Engineer: Which surface does the binder cover? The target is a MarR family protein from Natronoarchaeum, with this sequence: MDGDPVEVALELLRALEHEELSVADAVDRIETVTTHPATTREILDTAEKRGIIEREDGIIRPQGRTYVSFESQVVQKEGEFECRRCGAGLSTGHFIRFDAGDLGPFGSSCIRKVTGRD

The starting design is a 76-residue minibinder: NRRRREERYAREAERFIDKQKRRFEEFPYNEEQLEEKIDFLEWLFDNFPPDSKIREQARKFIEELKKAREEVRRRQ

Structure prediction before any mutation:
């Protein structure tokens, strides 16, 4: 992954469509970018300081309205991939193009779950 | 309904903890990694209200990690 993982994760959090999710579920999404504990904590703290999320009693409420346009921001690539969320083998990988860098690959189901579209 | 929301979040936390357990079983951490993971999980689950079901579930796994840390220390 090219780019700063903190900034990629912040763009992911800014794009979440969930009305609310637990901190554990937010970490699940961040783990598609990075699994490093200190970086994960930095991402959440920075997101809160910048107003990207609100956090109360283990509940995260995304405040951004910059949702992923699946039509224009999601690129599909053919190949042999492993889904960054669930680890499943993929013949088609879905990548989200953020300004800070691309995130993926995901299967079609996982990209919807990660973004909160499903 | 508040009770249904808490039950949903408890199930989500359980799935998250199960994922962390499977990761630990596949790739056991060294002492430093265990310390970092314990500190992170304590910080993460301190976000939930005291005496919540979610914190109780996390406490049990954190205790397991602390026991693993002591075992790694003794073998060194």
């Amino acid at each position: 992954m090219d780019g700063d993982p903190v900034e990629v994760a912040l763009e992911l959090l800014r794009a979440l469509e969930h009305e609310e999710l637990s901190v554990a579920d937010a970490v699940d999404r961040i783990e598609t970018v990075t699994t490093h504990p200190a970086t994960t904590r930095e991402i959440l703290d920075t997101a809160e300081k910048r107003g990207i999320i609100e956090r109360e009693d283990g509940i995260i409420r995304p405040q951004g309205r910059t949702y992923v346009s699946f039509e224009s921001q999601v690129v599909q690539k053919e190949g042999e991939f492993e889904c960054r969320r669930c680890g499943a083998g993929l013949s088609t990988g879905h990548f989200i193009r953020f300004d800070a860098g691309d995130l993926g690959p995901f299967g079609s189901s996982c990209i919807r779950k990660v973004t909160g579209r499903d | 309904n508040r009770r249904r929301r808490e039950e949903r979040y408890a199930r989500e936390a359980e799935r998250f903890i199960d994922k962390q357990k499977r990761r630990f079983e596949e790739f056991p951490y060294n002492e430093e990694q265990l310390e970092e993971k314990i500190d992170f999980l304590e910080w993460l689950f301190d976000n939930f209200p005291p005496d919540s079901k979610i914190r109780e579930q996390a406490r049990k796994f954190i205790e397991e990690l602390k026991k693993a840390r002591e075992e790694v220390r003794r073998r060194q």

Analyst: It covers a nonpolar patch around target Val23, Val27 and Pro37, bordered by the acidic Glu20, Asp25, Asp28 and Glu31 and the basic Arg41 and Arg55. Binder helix 1 follows the acidic edge, while helix 2 crosses the patch. All structures and mutation effects here are inferred from computation, not measured.

Engineer: Each round is compared with the parent, the best design so far. Does F40Y with F48A compromise recognition of the target?

Analyst: Yes, predicted recognition is compromised. In the parent, binder Phe40 in helix 2 rests against target Val27, Pro37 and Thr40, and loop residue Phe48 meets target Gly58. The variant cannot be placed reliably. A buried hydroxyl or a lost ring could be responsible.

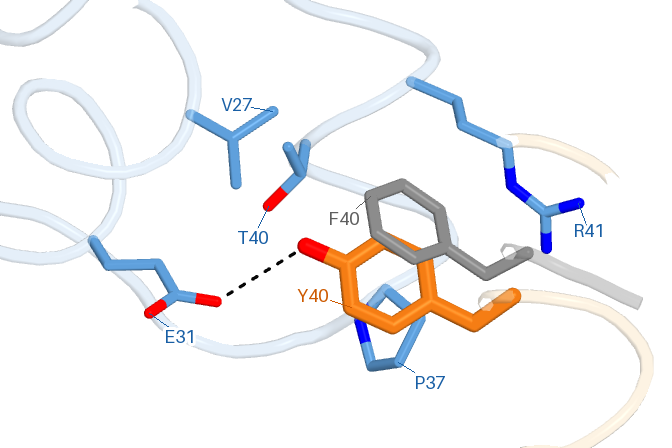
F40Y near target Val27, Glu31, Pro37, Thr40 and Arg41, with the old side chain gray, the new one orange and target residues blue. Here and below, any dashes link polar atoms that lie close in one sampled model; the text goes by what most predictions agree on, which may be fewer bonds.

Engineer: What's the binding outcome of F48M?

Analyst: No meaningful shift is predicted. Methionine only grazes target Asp57 and Gly58, and binder Asn47 loses its backbone hydrogen bond to Gly58. Binder Trp43 gains contact with target Val23, perhaps compensating.

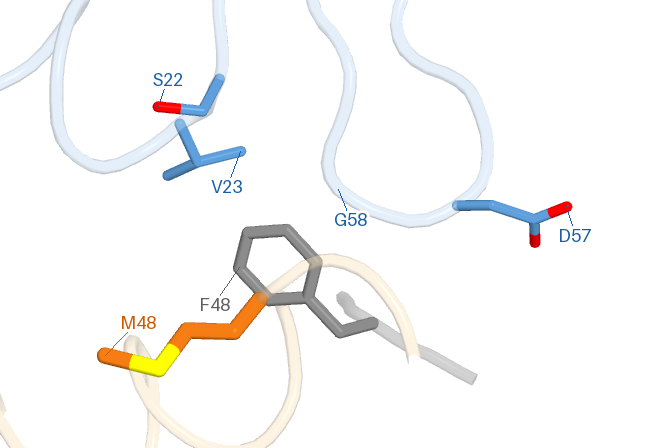
F48M beside target Ser22, Val23, Asp57 and Gly58.

Engineer: What would you expect if F40L were applied?

Analyst: Expect roughly unchanged binding, so the parent stays. Leucine keeps target Pro37 and Thr40 and trades Val27 for Arg41, suggesting that the ring is dispensable.

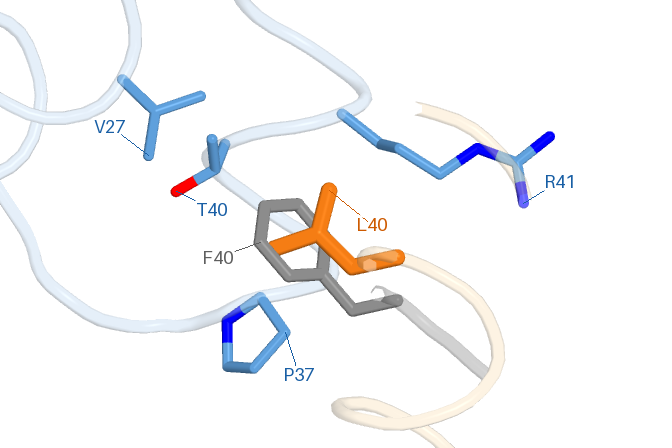
F40L with target Val27, Pro37, Thr40 and Arg41.

Engineer: Is the E12T version a better binder than the parent?

Analyst: No, they're predicted to be on par. Threonine in helix 1 still lies against target Asp25 and removes a like-charge pairing, but that repulsion apparently costs little.

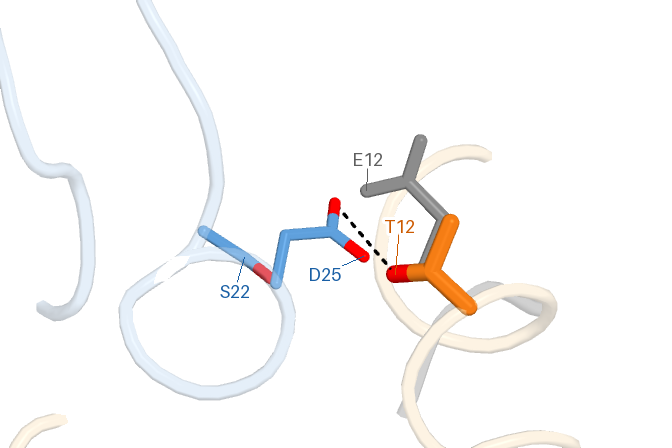
E12T near target Ser22 and Asp25.

Engineer: What are F16N and E36V together likely to do to binding?

Analyst: Diminish it, by prediction, with no dependable placement on the target. Binder Phe16 in helix 1 covers target Ala24 and Val27, whereas Glu36 in helix 2 only brushes target Pro37. Losing the nonpolar cover is a plausible cause, though neither mutation is isolated.

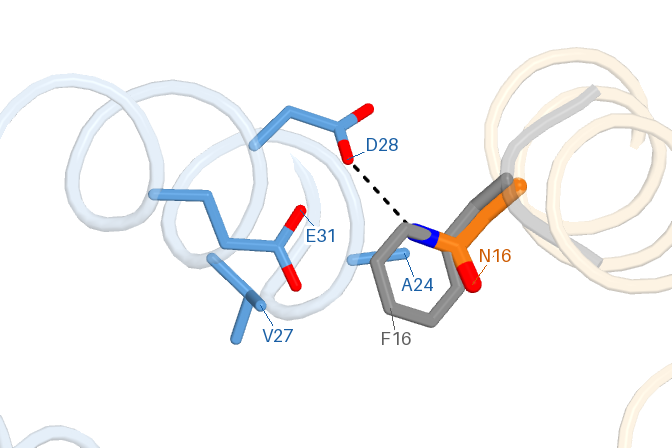
F16N with target Ala24, Val27, Asp28 and Glu31.

Engineer: Does R5E with Y9F compromise recognition?

Analyst: No, modelled recognition is unaffected. These helix 1 mutations remove a salt bridge and a hydrogen bond to target Glu20 and put a like charge beside it. Binder Phe9 keeps the ring's packing against target Glu20, Ser22 and Ile59 and adds Leu21, so packing may matter more here.

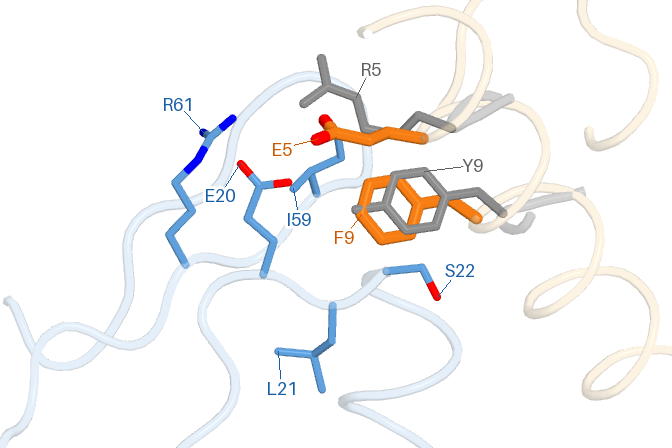
Y9F and R5E among target Glu20, Leu21, Ser22, Ile59 and Arg61.

Engineer: What's the outcome of W43F?

Analyst: A predicted improvement, making this the new parent. Binder Trp43 in helix 2 lies against target Arg41 and Leu44, while phenylalanine meets Arg41 and Arg55. Binder Asn47 gains packing with target Val23 and a hydrogen bond to Arg55, although binder Phe48 leaves target Gly58. The smaller ring may let the helix settle better.

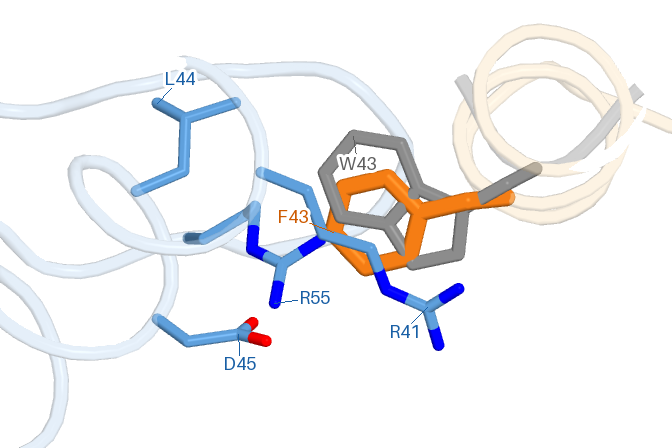
W43F beside target Arg41, Leu44, Asp45 and Arg55.

Engineer: What would you expect from F40L on this parent?

Analyst: Expect stronger binding, probably, and the mutation is carried forward. Leucine gives up target Val27 but keeps Pro37, Thr40 and Arg41. Binder Phe43 gains a backbone hydrogen bond with target Arg55, and binder Phe48 reaches target Val23 and Gly58, while Asn47 loses its recent gains. Since F40L is neutral alongside Trp43, its benefit seems to depend on that neighbor.

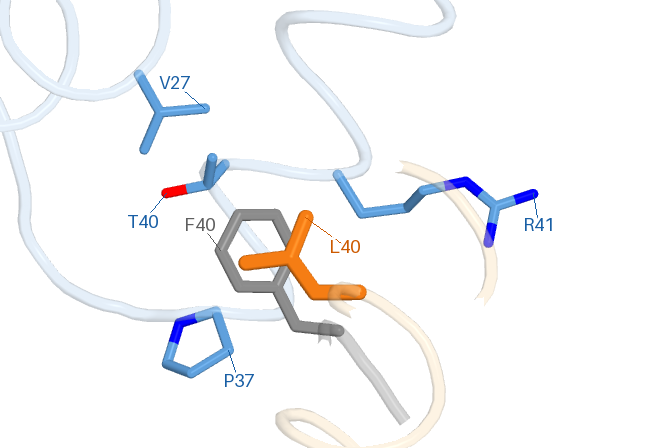
F40L against target Val27, Pro37, Thr40 and Arg41.

Engineer: Is the N47F version a better binder?

Analyst: No, it's predicted to be far poorer. Binder Asn47 in helix 2 skims the target from Arg55 to Gly58. Phenylalanine presses against target Val23 and Arg55, but binder Phe43 loses its hydrogen bond and Phe48 its Val23 contact. The bulky ring may displace its neighbors.

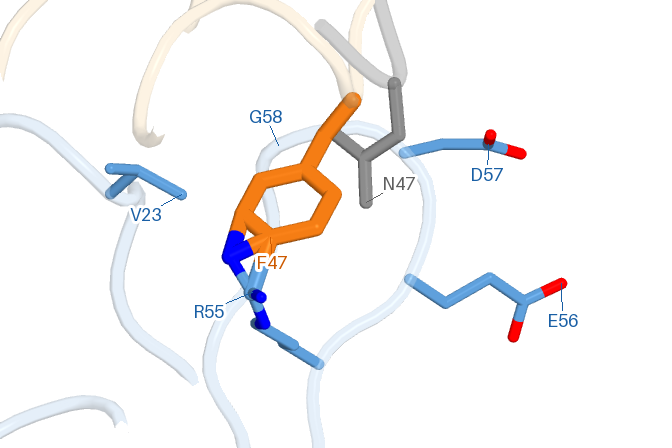
N47F with target Val23, Arg55, Glu56, Asp57 and Gly58.

Engineer: What's Q20K likely to do?

Analyst: Sharply diminish predicted binding. Binder Gln20 in helix 1 lightly touches target Glu31, so lysine might seem attractive, yet the variant has no reliable bound arrangement. The contacts don't explain this.

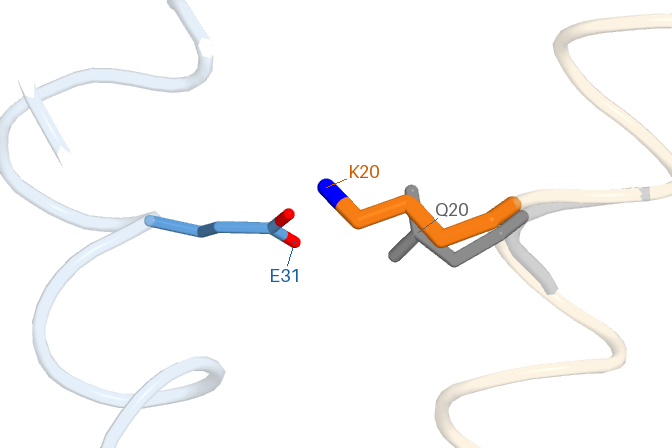
Q20K near target Glu31, with the variant superimposed on the parent's pose.

Engineer: Does P49I compromise recognition?

Analyst: Yes, computed recognition suffers. Binder Pro49, in the loop, has no consistent target contact, and isoleucine just reaches target Val23 and Gly58. Despite some new contacts elsewhere, binder Lys19 loses its salt bridge to target Asp28, and binder Phe43 loses target Arg55. Proline's rigidity may help position the interface.

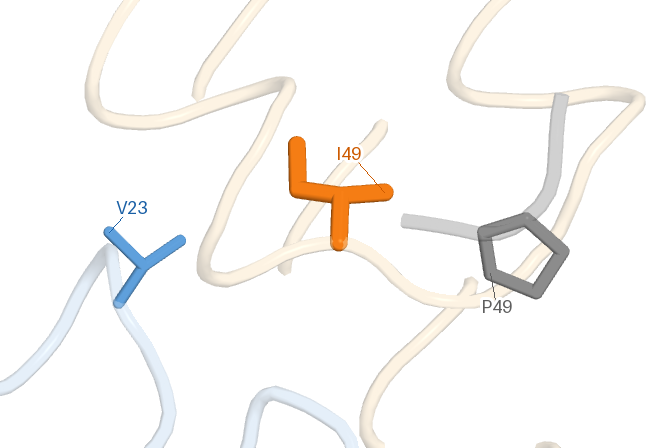
P49I near target Val23, with the parent superimposed on the new pose.

Engineer: What's the binding outcome of R5M?

Analyst: No meaningful predicted shift. Methionine gives up the salt bridge to target Glu20, but binder Arg2 forms one instead, possibly covering the loss.

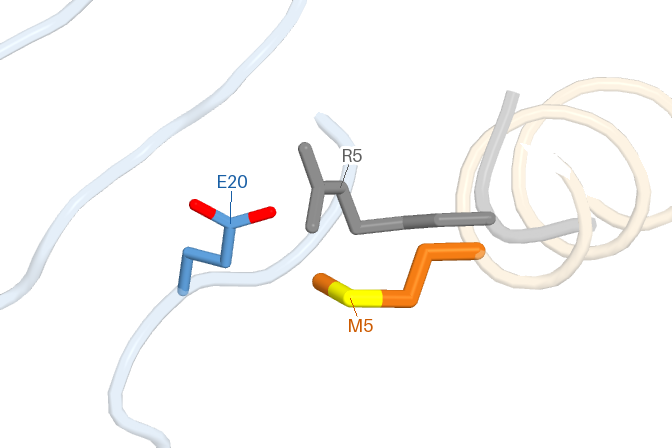
R5M beside target Glu20.

Engineer: What would you expect from E36D with P50K?

Analyst: Expect stronger binding, and both pass into the parent. Binder Asp36 touches target Ala38 as the glutamate does, and loop position 50 has no lasting target contact either way. Binder Asn47 regains target Val23 and its hydrogen bond to Arg55, while binder Phe43 loses its own bond and its packing with target Leu44 and Asp45. Helix 2 may shift subtly, but neither mutation can be credited alone.

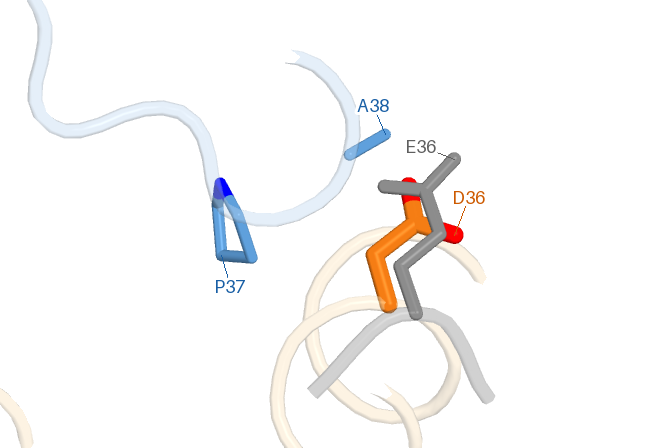
E36D with target Pro37 and Ala38.

Engineer: Is the N47F version better than this parent?

Analyst: No, its modelled binding is again far poorer. The ring contacts target Val23, Arg55 and Ile60 but forfeits asparagine's hydrogen bond, and binder Phe43 comes off Arg55. Crowding would fit both rounds, since the earlier parent lacks that asparagine bond.

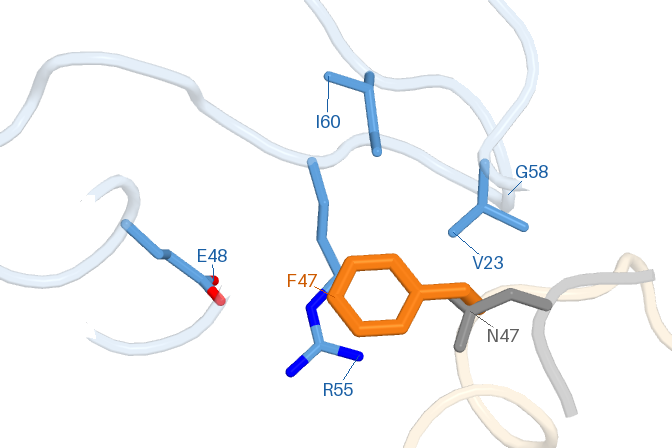
N47F among target Val23, Glu48, Arg55, Gly58 and Ile60.

Engineer: What are Q20K and F48M together likely to do?

Analyst: Greatly diminish predicted binding. In this parent, binder Gln20 hydrogen-bonds to target Glu31, and binder Phe48 rests on target Val23. The variant's placement is too uncertain to say what replaces them.

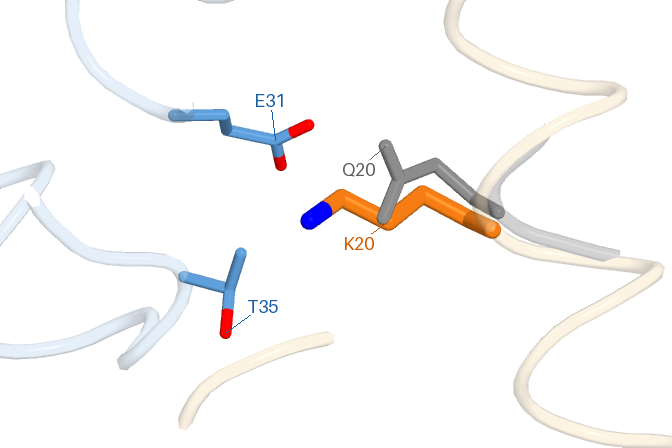
Q20K near target Glu31 and Thr35, with the variant overlaid on the parent's pose.

Engineer: Does Q20K alone compromise recognition here?

Analyst: Yes, severely in the prediction, again leaving no trustworthy placement, so F48M isn't needed for the damage. Losing the Glu31 hydrogen bond is an incomplete explanation, because lysine also harms a parent without it. Its length or charge may fit poorly between binder Lys19 and Arg23.

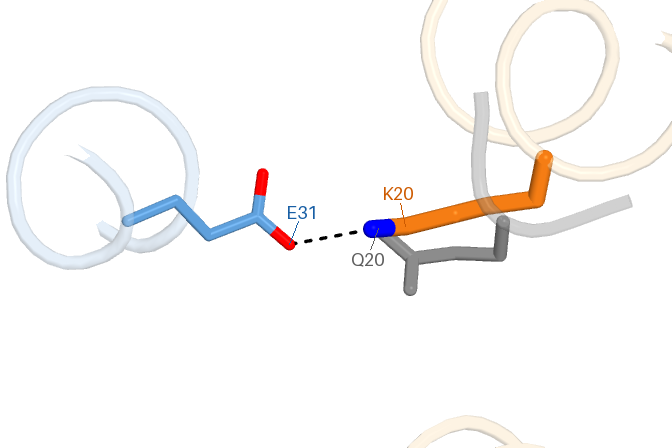
Q20K beside target Glu31.

Engineer: What's the outcome of E25R?

Analyst: No meaningful shift in computed binding. Neither side chain at this helix 1 position engages the target steadily, which probably explains why charge reversal is tolerated.

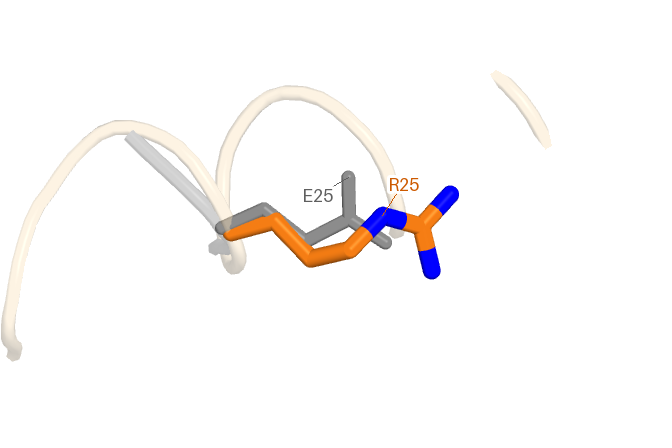
E25R, with no target residue close enough to draw.

Engineer: What would you expect from K37M with P49I?

Analyst: Expect much weaker binding. Methionine in helix 2 keeps lysine's contact with target Pro37, and binder Ile49 makes no stable contact. Binder Glu12, Arg23 and Phe43 lose packing with target Asp25, Thr35 and Arg55 respectively, though other packing appears. P49I is suspect given its earlier result, but K37M may contribute.

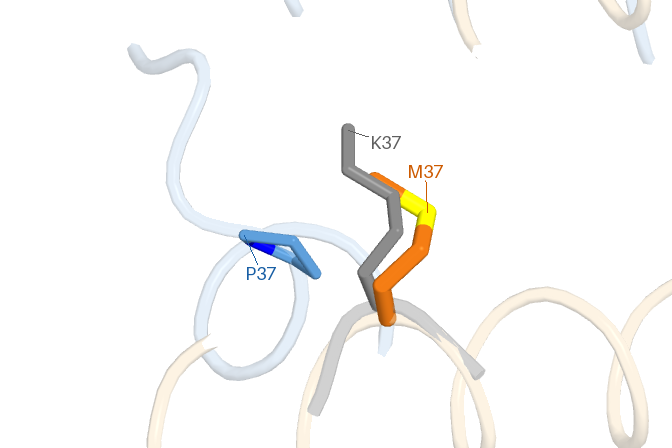
K37M against target Pro37.

Engineer: Which design is best overall?

Analyst: The one carrying W43F, F40L, E36D and P50K, predicted to bind far better than the start, with a confidently modelled interface: NRRRREERYAREAERFIDKQKRRFEEFPYNEEQLEDKIDLLEFLFDNFPKDSKIREQARKFIEELKKAREEVRRRQ

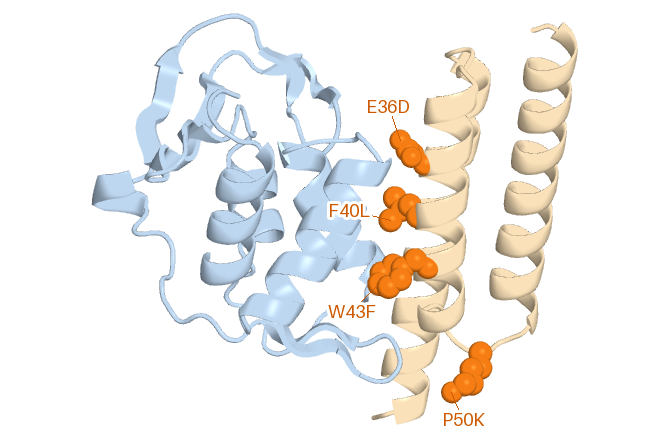
The final complex, with the target pale blue, the binder pale orange and the mutated side chains as orange spheres.

Engineer: So what does this target want from a binder?

Analyst: The predictions favor a nonpolar center of moderate bulk: binder Phe16 and Leu44 over target Val27, binder Leu40 on target Pro37, binder Phe43 against target Arg41 and Arg55, and binder Phe48 on target Val23. They prefer neutral amides at binder positions 20 and 47, where Gln20 bonds to target Glu31 and Asn47 to target Arg55.

Around that center, the favored design pairs binder Lys19 and Arg23 with target Asp28 and Glu31, and binder Asp39 with target Arg41, though no round mutates those positions. It also keeps an aromatic ring at binder position 9 and carries Asp36 and Lys50 together. Binder positions 5, 12 and 25 tolerate the substitutions tried.

The predictions argue against lysine at binder position 20, phenylalanine at 47, tryptophan at 43 and isoleucine in place of Pro49, as well as the pairs F40Y with F48A and F16N with E36V.